# Reshaping a minibinder against a Bacteroidota thioesterase domain-containing protein

Target, a thioesterase domain-containing protein from Bacteroidota (possibly one domain of it): MKTDLHAEALRQLFLHAPISKSYSGIDLHYQDAVARVTWPIDSAFLHGGNALHGSAIMRLLDDAAYFTAALYSPEFFIVTVRLDVRFHLPATSGLLHAIGEWKGNDRLGFNAGAALYDEQNRKVASAKGVFSMTQQRWEQFAQYQCALRR

Starting minibinder, 66 residues: NERLRRALKELAAFMEKNKGDGALVRYARQFLKWAIKEIRKGSDPDEIAESIQLFLEQWNSYLARQ

Folding the sequences together gives this model.
């Protein structure tokens, strides 16, 4: 099997996930074997203090870390078990980019982190995550399977 | 650390064995970069070795079934 199909199938799973529909313009690319997520801030996600809601920040960090970890699980679907998030700076507008980081694996799971940056490359937030392999195969998910076939 | 040295040699051999799969080599190379970074930070060599061994176990098992 061509291993590059796994990365593209994971990208399609990301793009066609129902939650991505609410995040207009969200995208994911693999570069240097890590996931990079980009999203232009939508004002609908600002909280009452006019900054991007922490939940949107957490979503971007989770997916950058998750899809980085997922690259290293060739057969089995993984799930987020723990995500420790630190918020450093507010964000209000513009293009955000989250960059994943592989942090190793052990018997407890896959460890991956992420950092979220604004257009000025200031670190808005960061995360450390633990992801666990399941008994479900990636191929059982329609958008993953369709990408394997083209 | 002997365990870590052995694990790194196995990772290098894995990359050579699979050099026709460019994506897999890139994943393994990034894993190697991570391992080197952890060694320089003084992380526990047994934990680094275990991570390398688990990477190799998962990919070798997967490739054998294909």
């Amino acid at each position: 099997m061509k291993t590059d199909l796994h990365a593209e199938a994971l990208r399609q799973l990301f793009l066609h996930a129902p939650i991505s529909k609410s995040y207009s313009g969200i995208d994911l690319h693999y570069q240097d074997a890590v996931a990079r997520v980009t999203w232009p801030i939508d004002s609908a996600f600002l909280h009452g203090g006019n900054a991007l809601h922490g939940s949107a920040i957490m979503r971007l960090l989770d997916d950058a870390a998750y899809f980085t970890a997922a690259l290293y699980s060739p057969e089995f679907f993984i799930v987020t078990v723990r995500l420790d998030v630190r918020f450093h700076l507010p964000a209000t507008s513009g293009l955000l980019h989250a960059i994943g980081e592989w942090k190793g694996n052990d018997r407890l799971g896959f460890n991956a982190g992420a950092a979220l940056y604004d257009e000025q490359n200031r670190k808005v937030a960061s995360a450390k995550g633990v992801f666990s392999m399941t008994q479900q195969r990636w191929e059982q998910f329609a958008q993953y399977q369709c990408a394997l076939r083209r | 650390n002997e365990r870590l040295r052995r694990a790194l040699k196995e990772l290098a051999a894995f990359m050579e064995k699979n050099k026709g799969d460019g994506a897999l080599v890139r994943y393994a190379r990034q894993f190697l970069k991570w391992a080197i970074k952890e060694i320089r930070k003084g992380s526990d060599p047994d934990e680094i070795a275990e991570s390398i061994q688990l990477f190799l176990e998962q990919w070798n098992s997967y490739l054998a079934r294909q």

The site on the target combined helical residues such as L71 and Y72, strand residues from E101 to N105, and loops near the N-terminus, D32 and P74. The binder approached it mainly through helices 2 and 3. Nothing was measured experimentally; all structures and binding effects are computational predictions. Each step mutated the current lead and was compared with it.

## The faces of helices 2 and 3

The first step, Q58->R in helix 3, was predicted to be helpful. Arginine rested against target F110 just as glutamine had, while binder S61 picked up a hydrogen bond to target E75. The benefit may have been indirect, since the contact at position 58 was unchanged. This variant became the current lead.

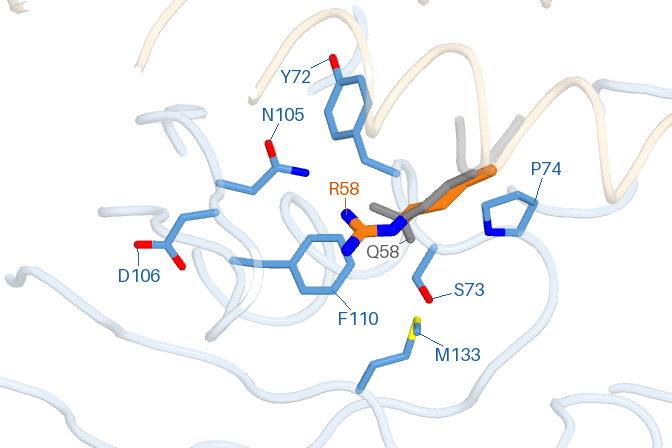
Q58->R near target P74, N105 and F110, with the old side chain gray, the new one orange and target residues blue. Only one of the repeated predictions is pictured each time, with dashes for its possible hydrogen bonds; the text goes by what most predictions agree on, which may be fewer bonds.

Next, D21->L in the loop before helix 2 was combined with R58->V, and the pair came out far behind in the prediction. Leucine leaned on target M1, giving up aspartate's hydrogen bond to target T3. Valine touched target P74 instead of F110, and binder S61 lost its hydrogen bond. Lost polar contacts could have contributed, as could valine's poor fit to helical geometry, but the two mutations were not separated. Neither was kept.

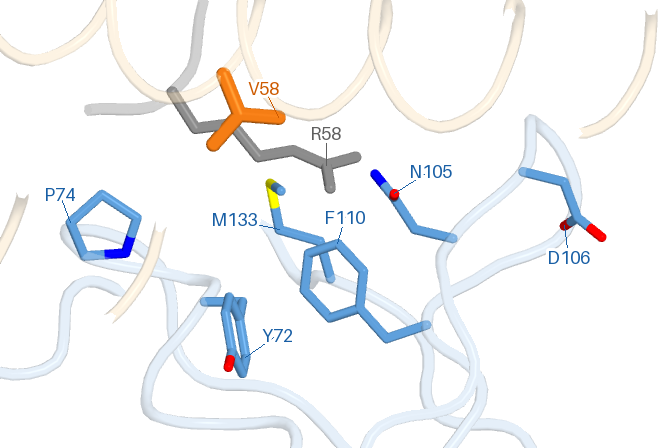
R58->V with target P74, F110 and M133.

With F31->Q in helix 2, the design was expected to be a stronger binder. Phenylalanine had lain against target Y72 and W102, whereas glutamine formed a hydrogen bond to W102. Binder R65 also settled against target E75, although the S61 bond disappeared. Even beside aromatic residues, a well-placed polar group can apparently be worth more than another ring. Q31 joined the current lead.

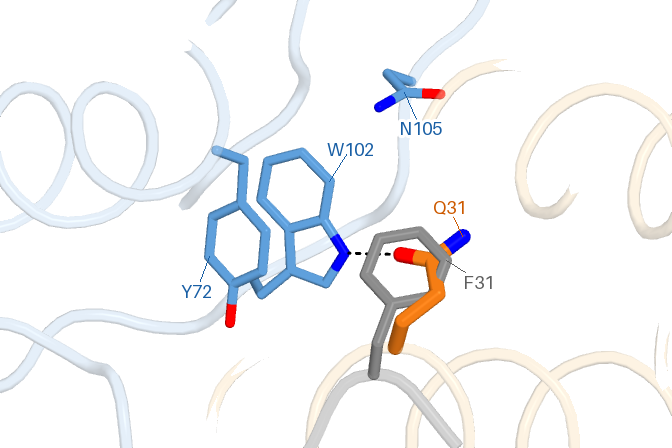
F31->Q beside target Y72, W102 and N105.

Y27->H, one turn earlier in helix 2, was predicted to be very harmful. The smaller ring retained target A33, L71 and Y72 but no longer reached T3. Histidine probably covered less of this surface while adding no bond in return, so tyrosine stayed.

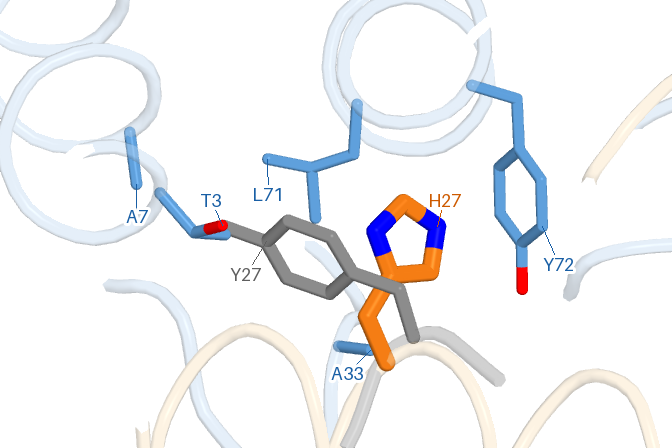
Y27->H among target T3, A33, L71 and Y72.

R58->A came out about level in the prediction and was not adopted. Alanine touched target P74 rather than F110, and binder L54 gained contact with target N105. That so much side chain could be removed suggested that the F110 contact was dispensable.

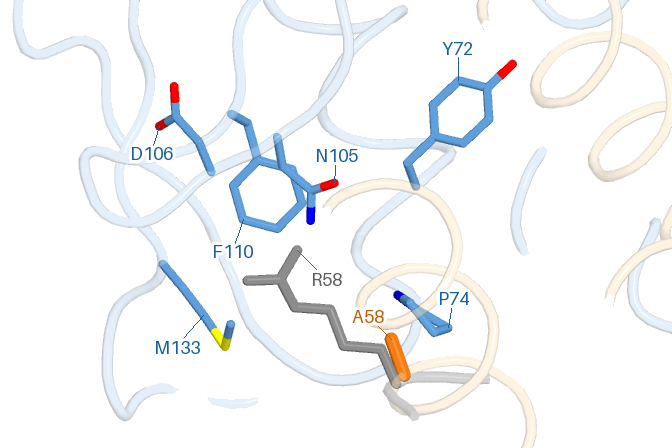
R58->A near target P74, N105 and F110.

## Around the target's N-terminus

L24->I, early in helix 2, was inferior by the score, and leucine was retained. Leucine had sat against target T3, which isoleucine only grazed. The two are the same size, but isoleucine branches closer to the backbone, a shape that may have suited this spot less well.

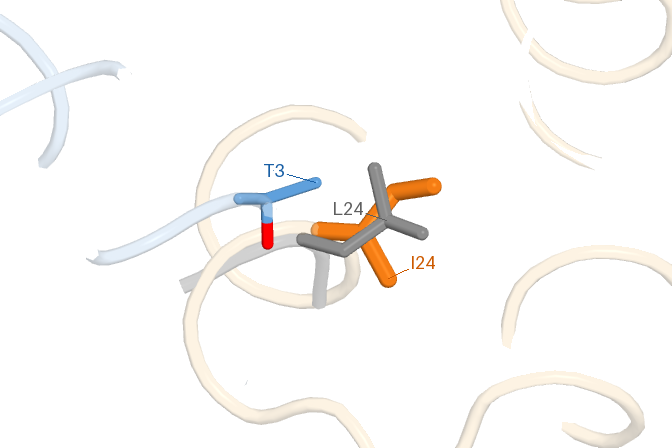
L24->I opposite target T3.

At the binder's C-terminus, Q66->Y gave what was expected to be a weaker binder. Glutamine had no lasting partner on the target. Tyrosine lay against target K2 and made a backbone hydrogen bond with it, and binder Y62 also met K2. These added contacts did not explain the outcome, and the mutation was dropped.

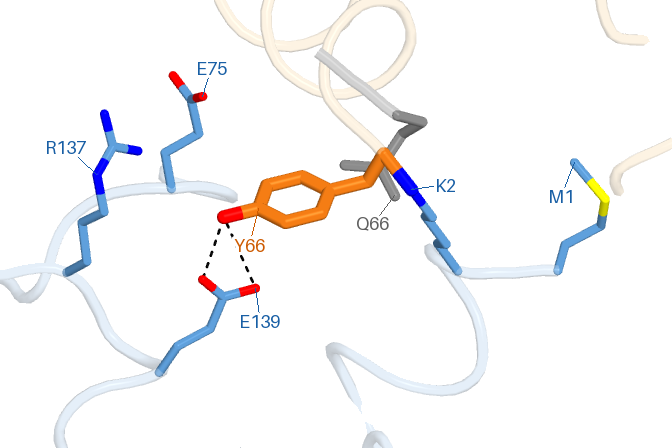
Q66->Y near target M1, K2 and E75.

L24->F came out behind in the prediction and was also set aside. The larger ring made no stable contact with the target, and binder Q30 drew away from target A33. Taken with isoleucine, this suggested that leucine's shape mattered more than hydrophobicity alone.

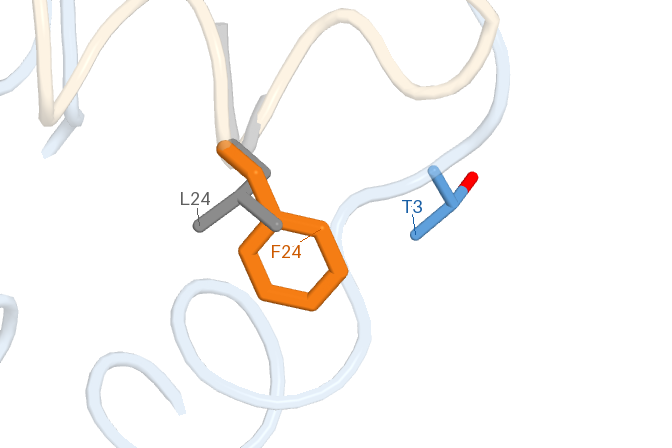
L24->F opposite target T3.

The following step, Y27->R, was far superior by the score. Arginine preserved the packing on target A33, L71 and Y72, and added a salt bridge to target D4 and a hydrogen bond to the L71 backbone. Binder W59 also reached target Y72. Positions 23, 24 and 27 all let go of target T3, so losing T3 was not in itself decisive, and binder Q30 left target A33.

Arginine likely suited this position because its hydrocarbon stem could cover the nonpolar patch while its charged tip found polar partners, which histidine had not done. The R27 variant became the current lead.

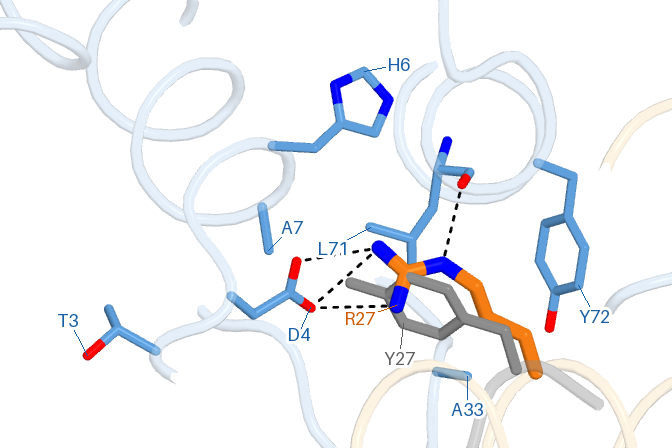
Y27->R with target D4, A33, L71 and Y72.

## Along helix 3 and across to helix 2

Y62->L, late in helix 3, was predicted to be harmless but brought no gain, so Y62 remained. Leucine covered target P74 and E75 as tyrosine had, suggesting that an aromatic ring was not required. Binder R58 formed new hydrogen bonds to target N105 and the Y72 backbone, without a net benefit.

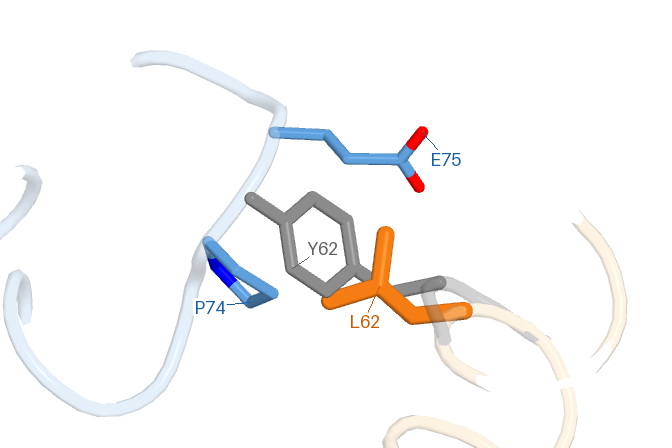
Y62->L against target P74 and E75.

Y62->M was inferior by the score and was not carried forward. Methionine held on to target P74 but not E75. Elsewhere, binder R27 lost its bond to the target L71 backbone, and binder Q30 and W59 slipped off target W102 and Y72, respectively. The flexible side chain may have steadied the interface less well than tyrosine or leucine.

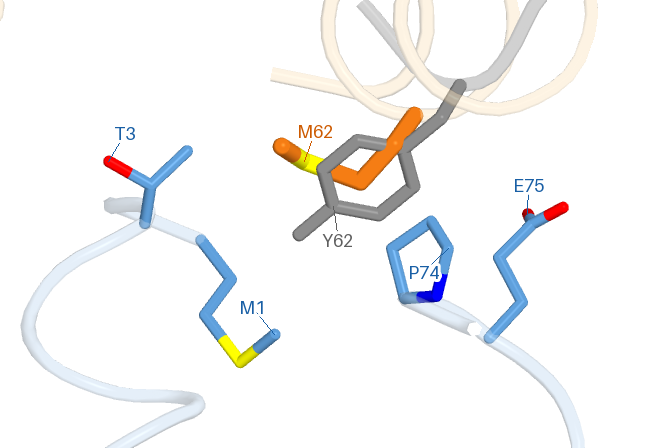
Y62->M near target T3, P74 and E75.

D21->N together with Q31->R was expected to be a much weaker binder. In the current lead, D21 formed a salt bridge with target K2, and Q31 a hydrogen bond with target W102. The variant could not be placed on the target with confidence, leaving no new contacts to interpret. Removing the loop's negative charge or crowding position 31 could each have been responsible, and both mutations were discarded.

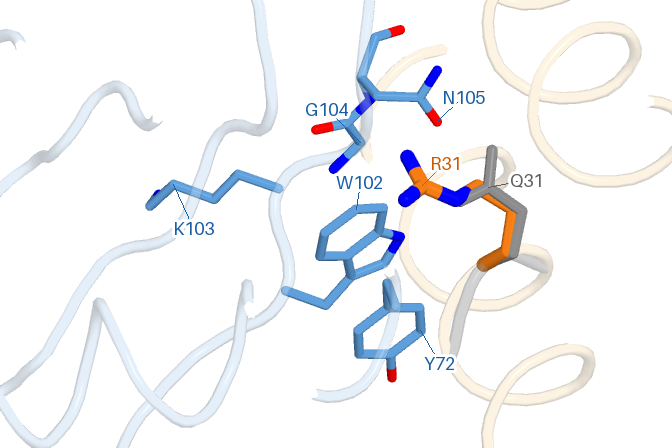
Q31->R near target Y72, W102 and N105, with the variant laid onto the earlier design's pose.

Two mutations in helix 3, E50->N and R65->K, together came out ahead in the prediction. Asparagine gave up glutamate's salt bridge to target R107 and found no regular partner. Lysine kept the salt bridge to target E75, though it packed less against that residue and lay near the like-charged target R137. Meanwhile, binder R26 met target D32 and binder L54 met target N105. The local contacts offered no clear reason for the gain, and neither mutation could be credited alone. Both entered the current lead.

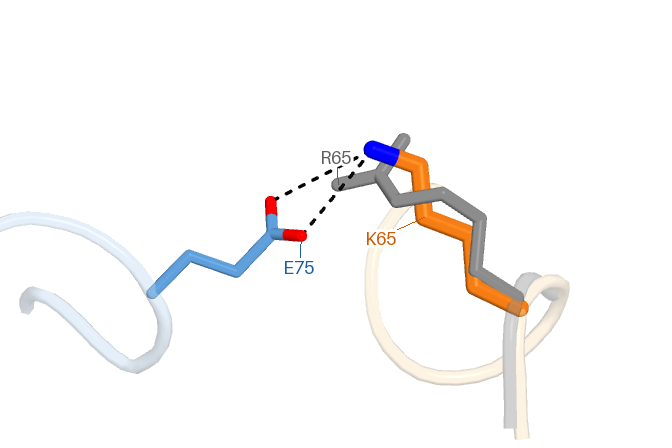
R65->K beside target E75.

L54->K, in the middle of helix 3, was predicted to be harmful, and leucine stayed. Leucine had rested on target N105 and D106. Lysine touched only N105 and formed no salt bridge with D106, although their charges are opposite. Binder R58 gained hydrogen bonds but left target P74, and binder R26 left target D32. Compact packing seemed more useful here than an unpaired charge.

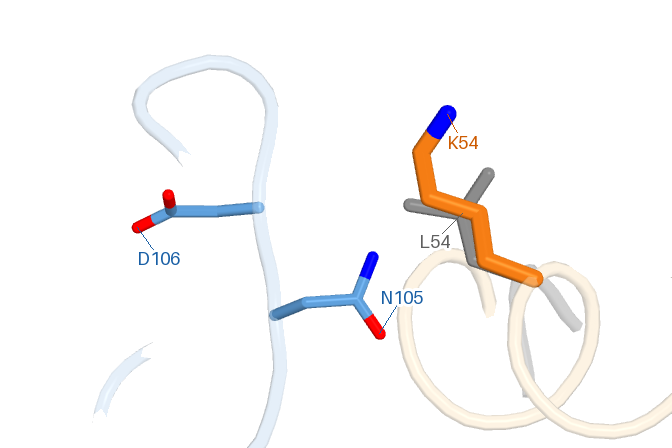
L54->K next to target N105 and D106.

## Contacts near target W102 and F110

Q30->H in helix 2 was far inferior by the score and was rejected. Histidine kept the hydrogen bond to the target D32 backbone, but it lay against target D32 and A33 instead of W102. Binder R27 lost target A33, and binder R58 lost target P74. Glutamine's ability to span from D32 to W102 probably mattered more than the hydrogen bond alone.

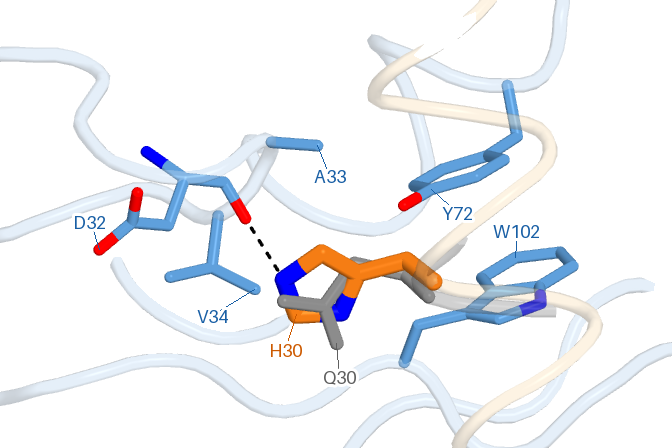
Q30->H among target D32, A33 and W102.

R58->K came out behind in the prediction, so arginine was kept. Lysine still touched target F110 but not P74. Farther away, the binder lost its D21 salt bridge to target K2, its R26 contact with target D32 and its R27 bond to the target L71 backbone. Since alanine had been tolerated in an earlier lead, neither charge nor length gave a simple rule for position 58.

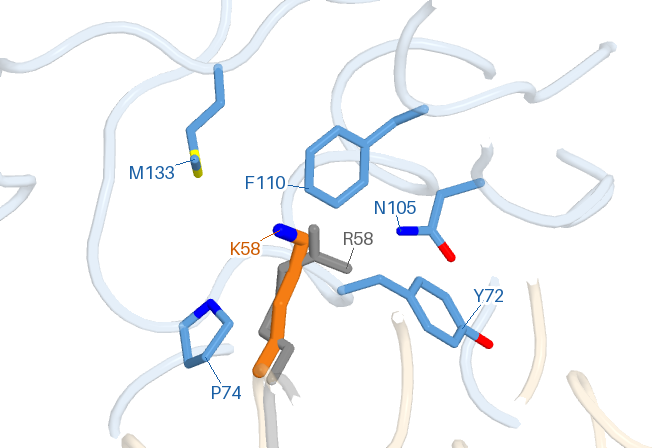
R58->K near target P74, F110 and M133.

W34->Q in helix 2, paired with F55->Q in helix 3, was expected to be a weaker binder. Tryptophan had lain along target K103 and G104, hydrogen bonding to the K103 backbone. Q34 touched target W102 and K103 but lacked that bond. Q55 kept phenylalanine's contact with target Y72 and added hydrogen bonds to its backbone and to target N105. Binder D21, R26 and Q30 also lost contacts. The new bonds apparently did not make up for these losses, though the cost could not be divided between the mutations. Neither was adopted.

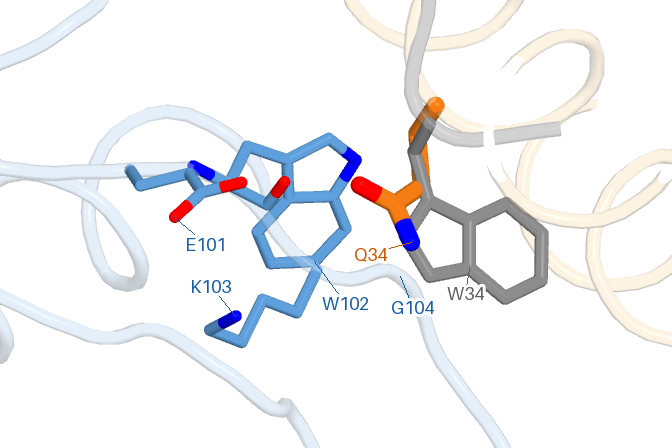
W34->Q along target W102, K103 and G104.

On its own, W34->E was predicted to be harmful, and tryptophan remained. Glutamate touched target K103 but lost G104 and the backbone hydrogen bond, and it brought a negative charge close to target E101. Contacts made by binder D21, R26 and R27 also fell away. Both replacements at position 34 pointed to the value of a broad ring that can cover the strand and donate a hydrogen bond to it.

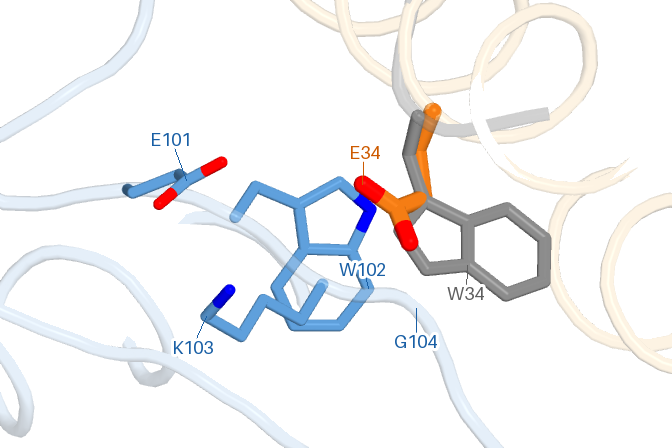
W34->E near target E101, K103 and G104.

Q30->N with Y62->M came out far behind in the prediction and was not kept. The shorter asparagine touched target A33 and hydrogen bonded to target Y72, abandoning both the D32 backbone and W102. Methionine this time contacted both target P74 and E75. It had already been unfavorable alone in an earlier lead, so asparagine's share was uncertain, but the loss of W102 echoed the result with histidine.

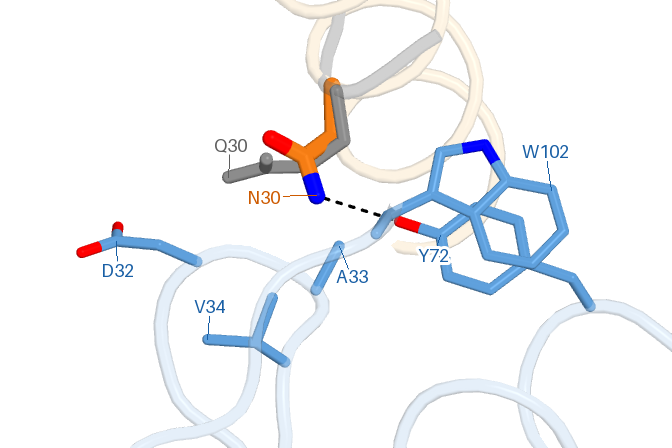
Q30->N among target D32, A33, Y72 and W102.

## The resulting interface

The best design carried Y27->R, F31->Q, E50->N, Q58->R and R65->K. It was expected to be a much stronger binder than the starting design, and its interface was modelled with confidence.

Final sequence: NERLRRALKELAAFMEKNKGDGALVRRARQQLKWAIKEIRKGSDPDEIANSIQLFLERWNSYLAKQ

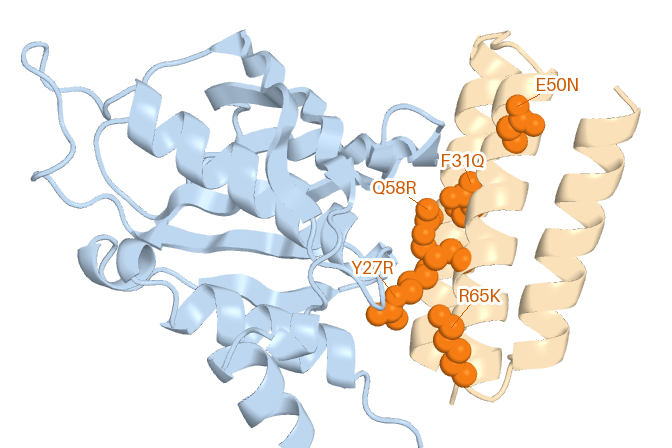
The whole final complex, with the target pale blue, the binder pale orange and side chains that differ from the start shown as orange spheres.

## What this target wants from a binder

On helix 2, the predictions favored side chains that both packed and made polar bonds. Position 27 was best served by arginine, covering target A33, L71 and Y72 while pairing with D4. Glutamine suited position 30, between target D32 and W102, and position 31, where it bonded to W102. Position 34 favored tryptophan against the target's K103 and G104. Leucine was preferred at 24, although this was tested only before R27 arrived. Aspartate at 21, paired with target K2, appeared worth keeping, but it was only ever replaced alongside another mutation.

On helix 3, the predictions favored leucine at 54 and either tyrosine or leucine at 62. Arginine was retained at 58, where alanine did about as well. F55 and W59 lay against target Y72, and K37 on helix 2 paired with target E101, though none was tested alone. N50 and K65 were supported only as a pair.

The predictions argued against histidine at 27 or 30, glutamate at 34, lysine at 54 or 58, methionine at 62 and tyrosine at 66. Extra contacts alone were an unreliable guide, since several variants gained them and still fell behind.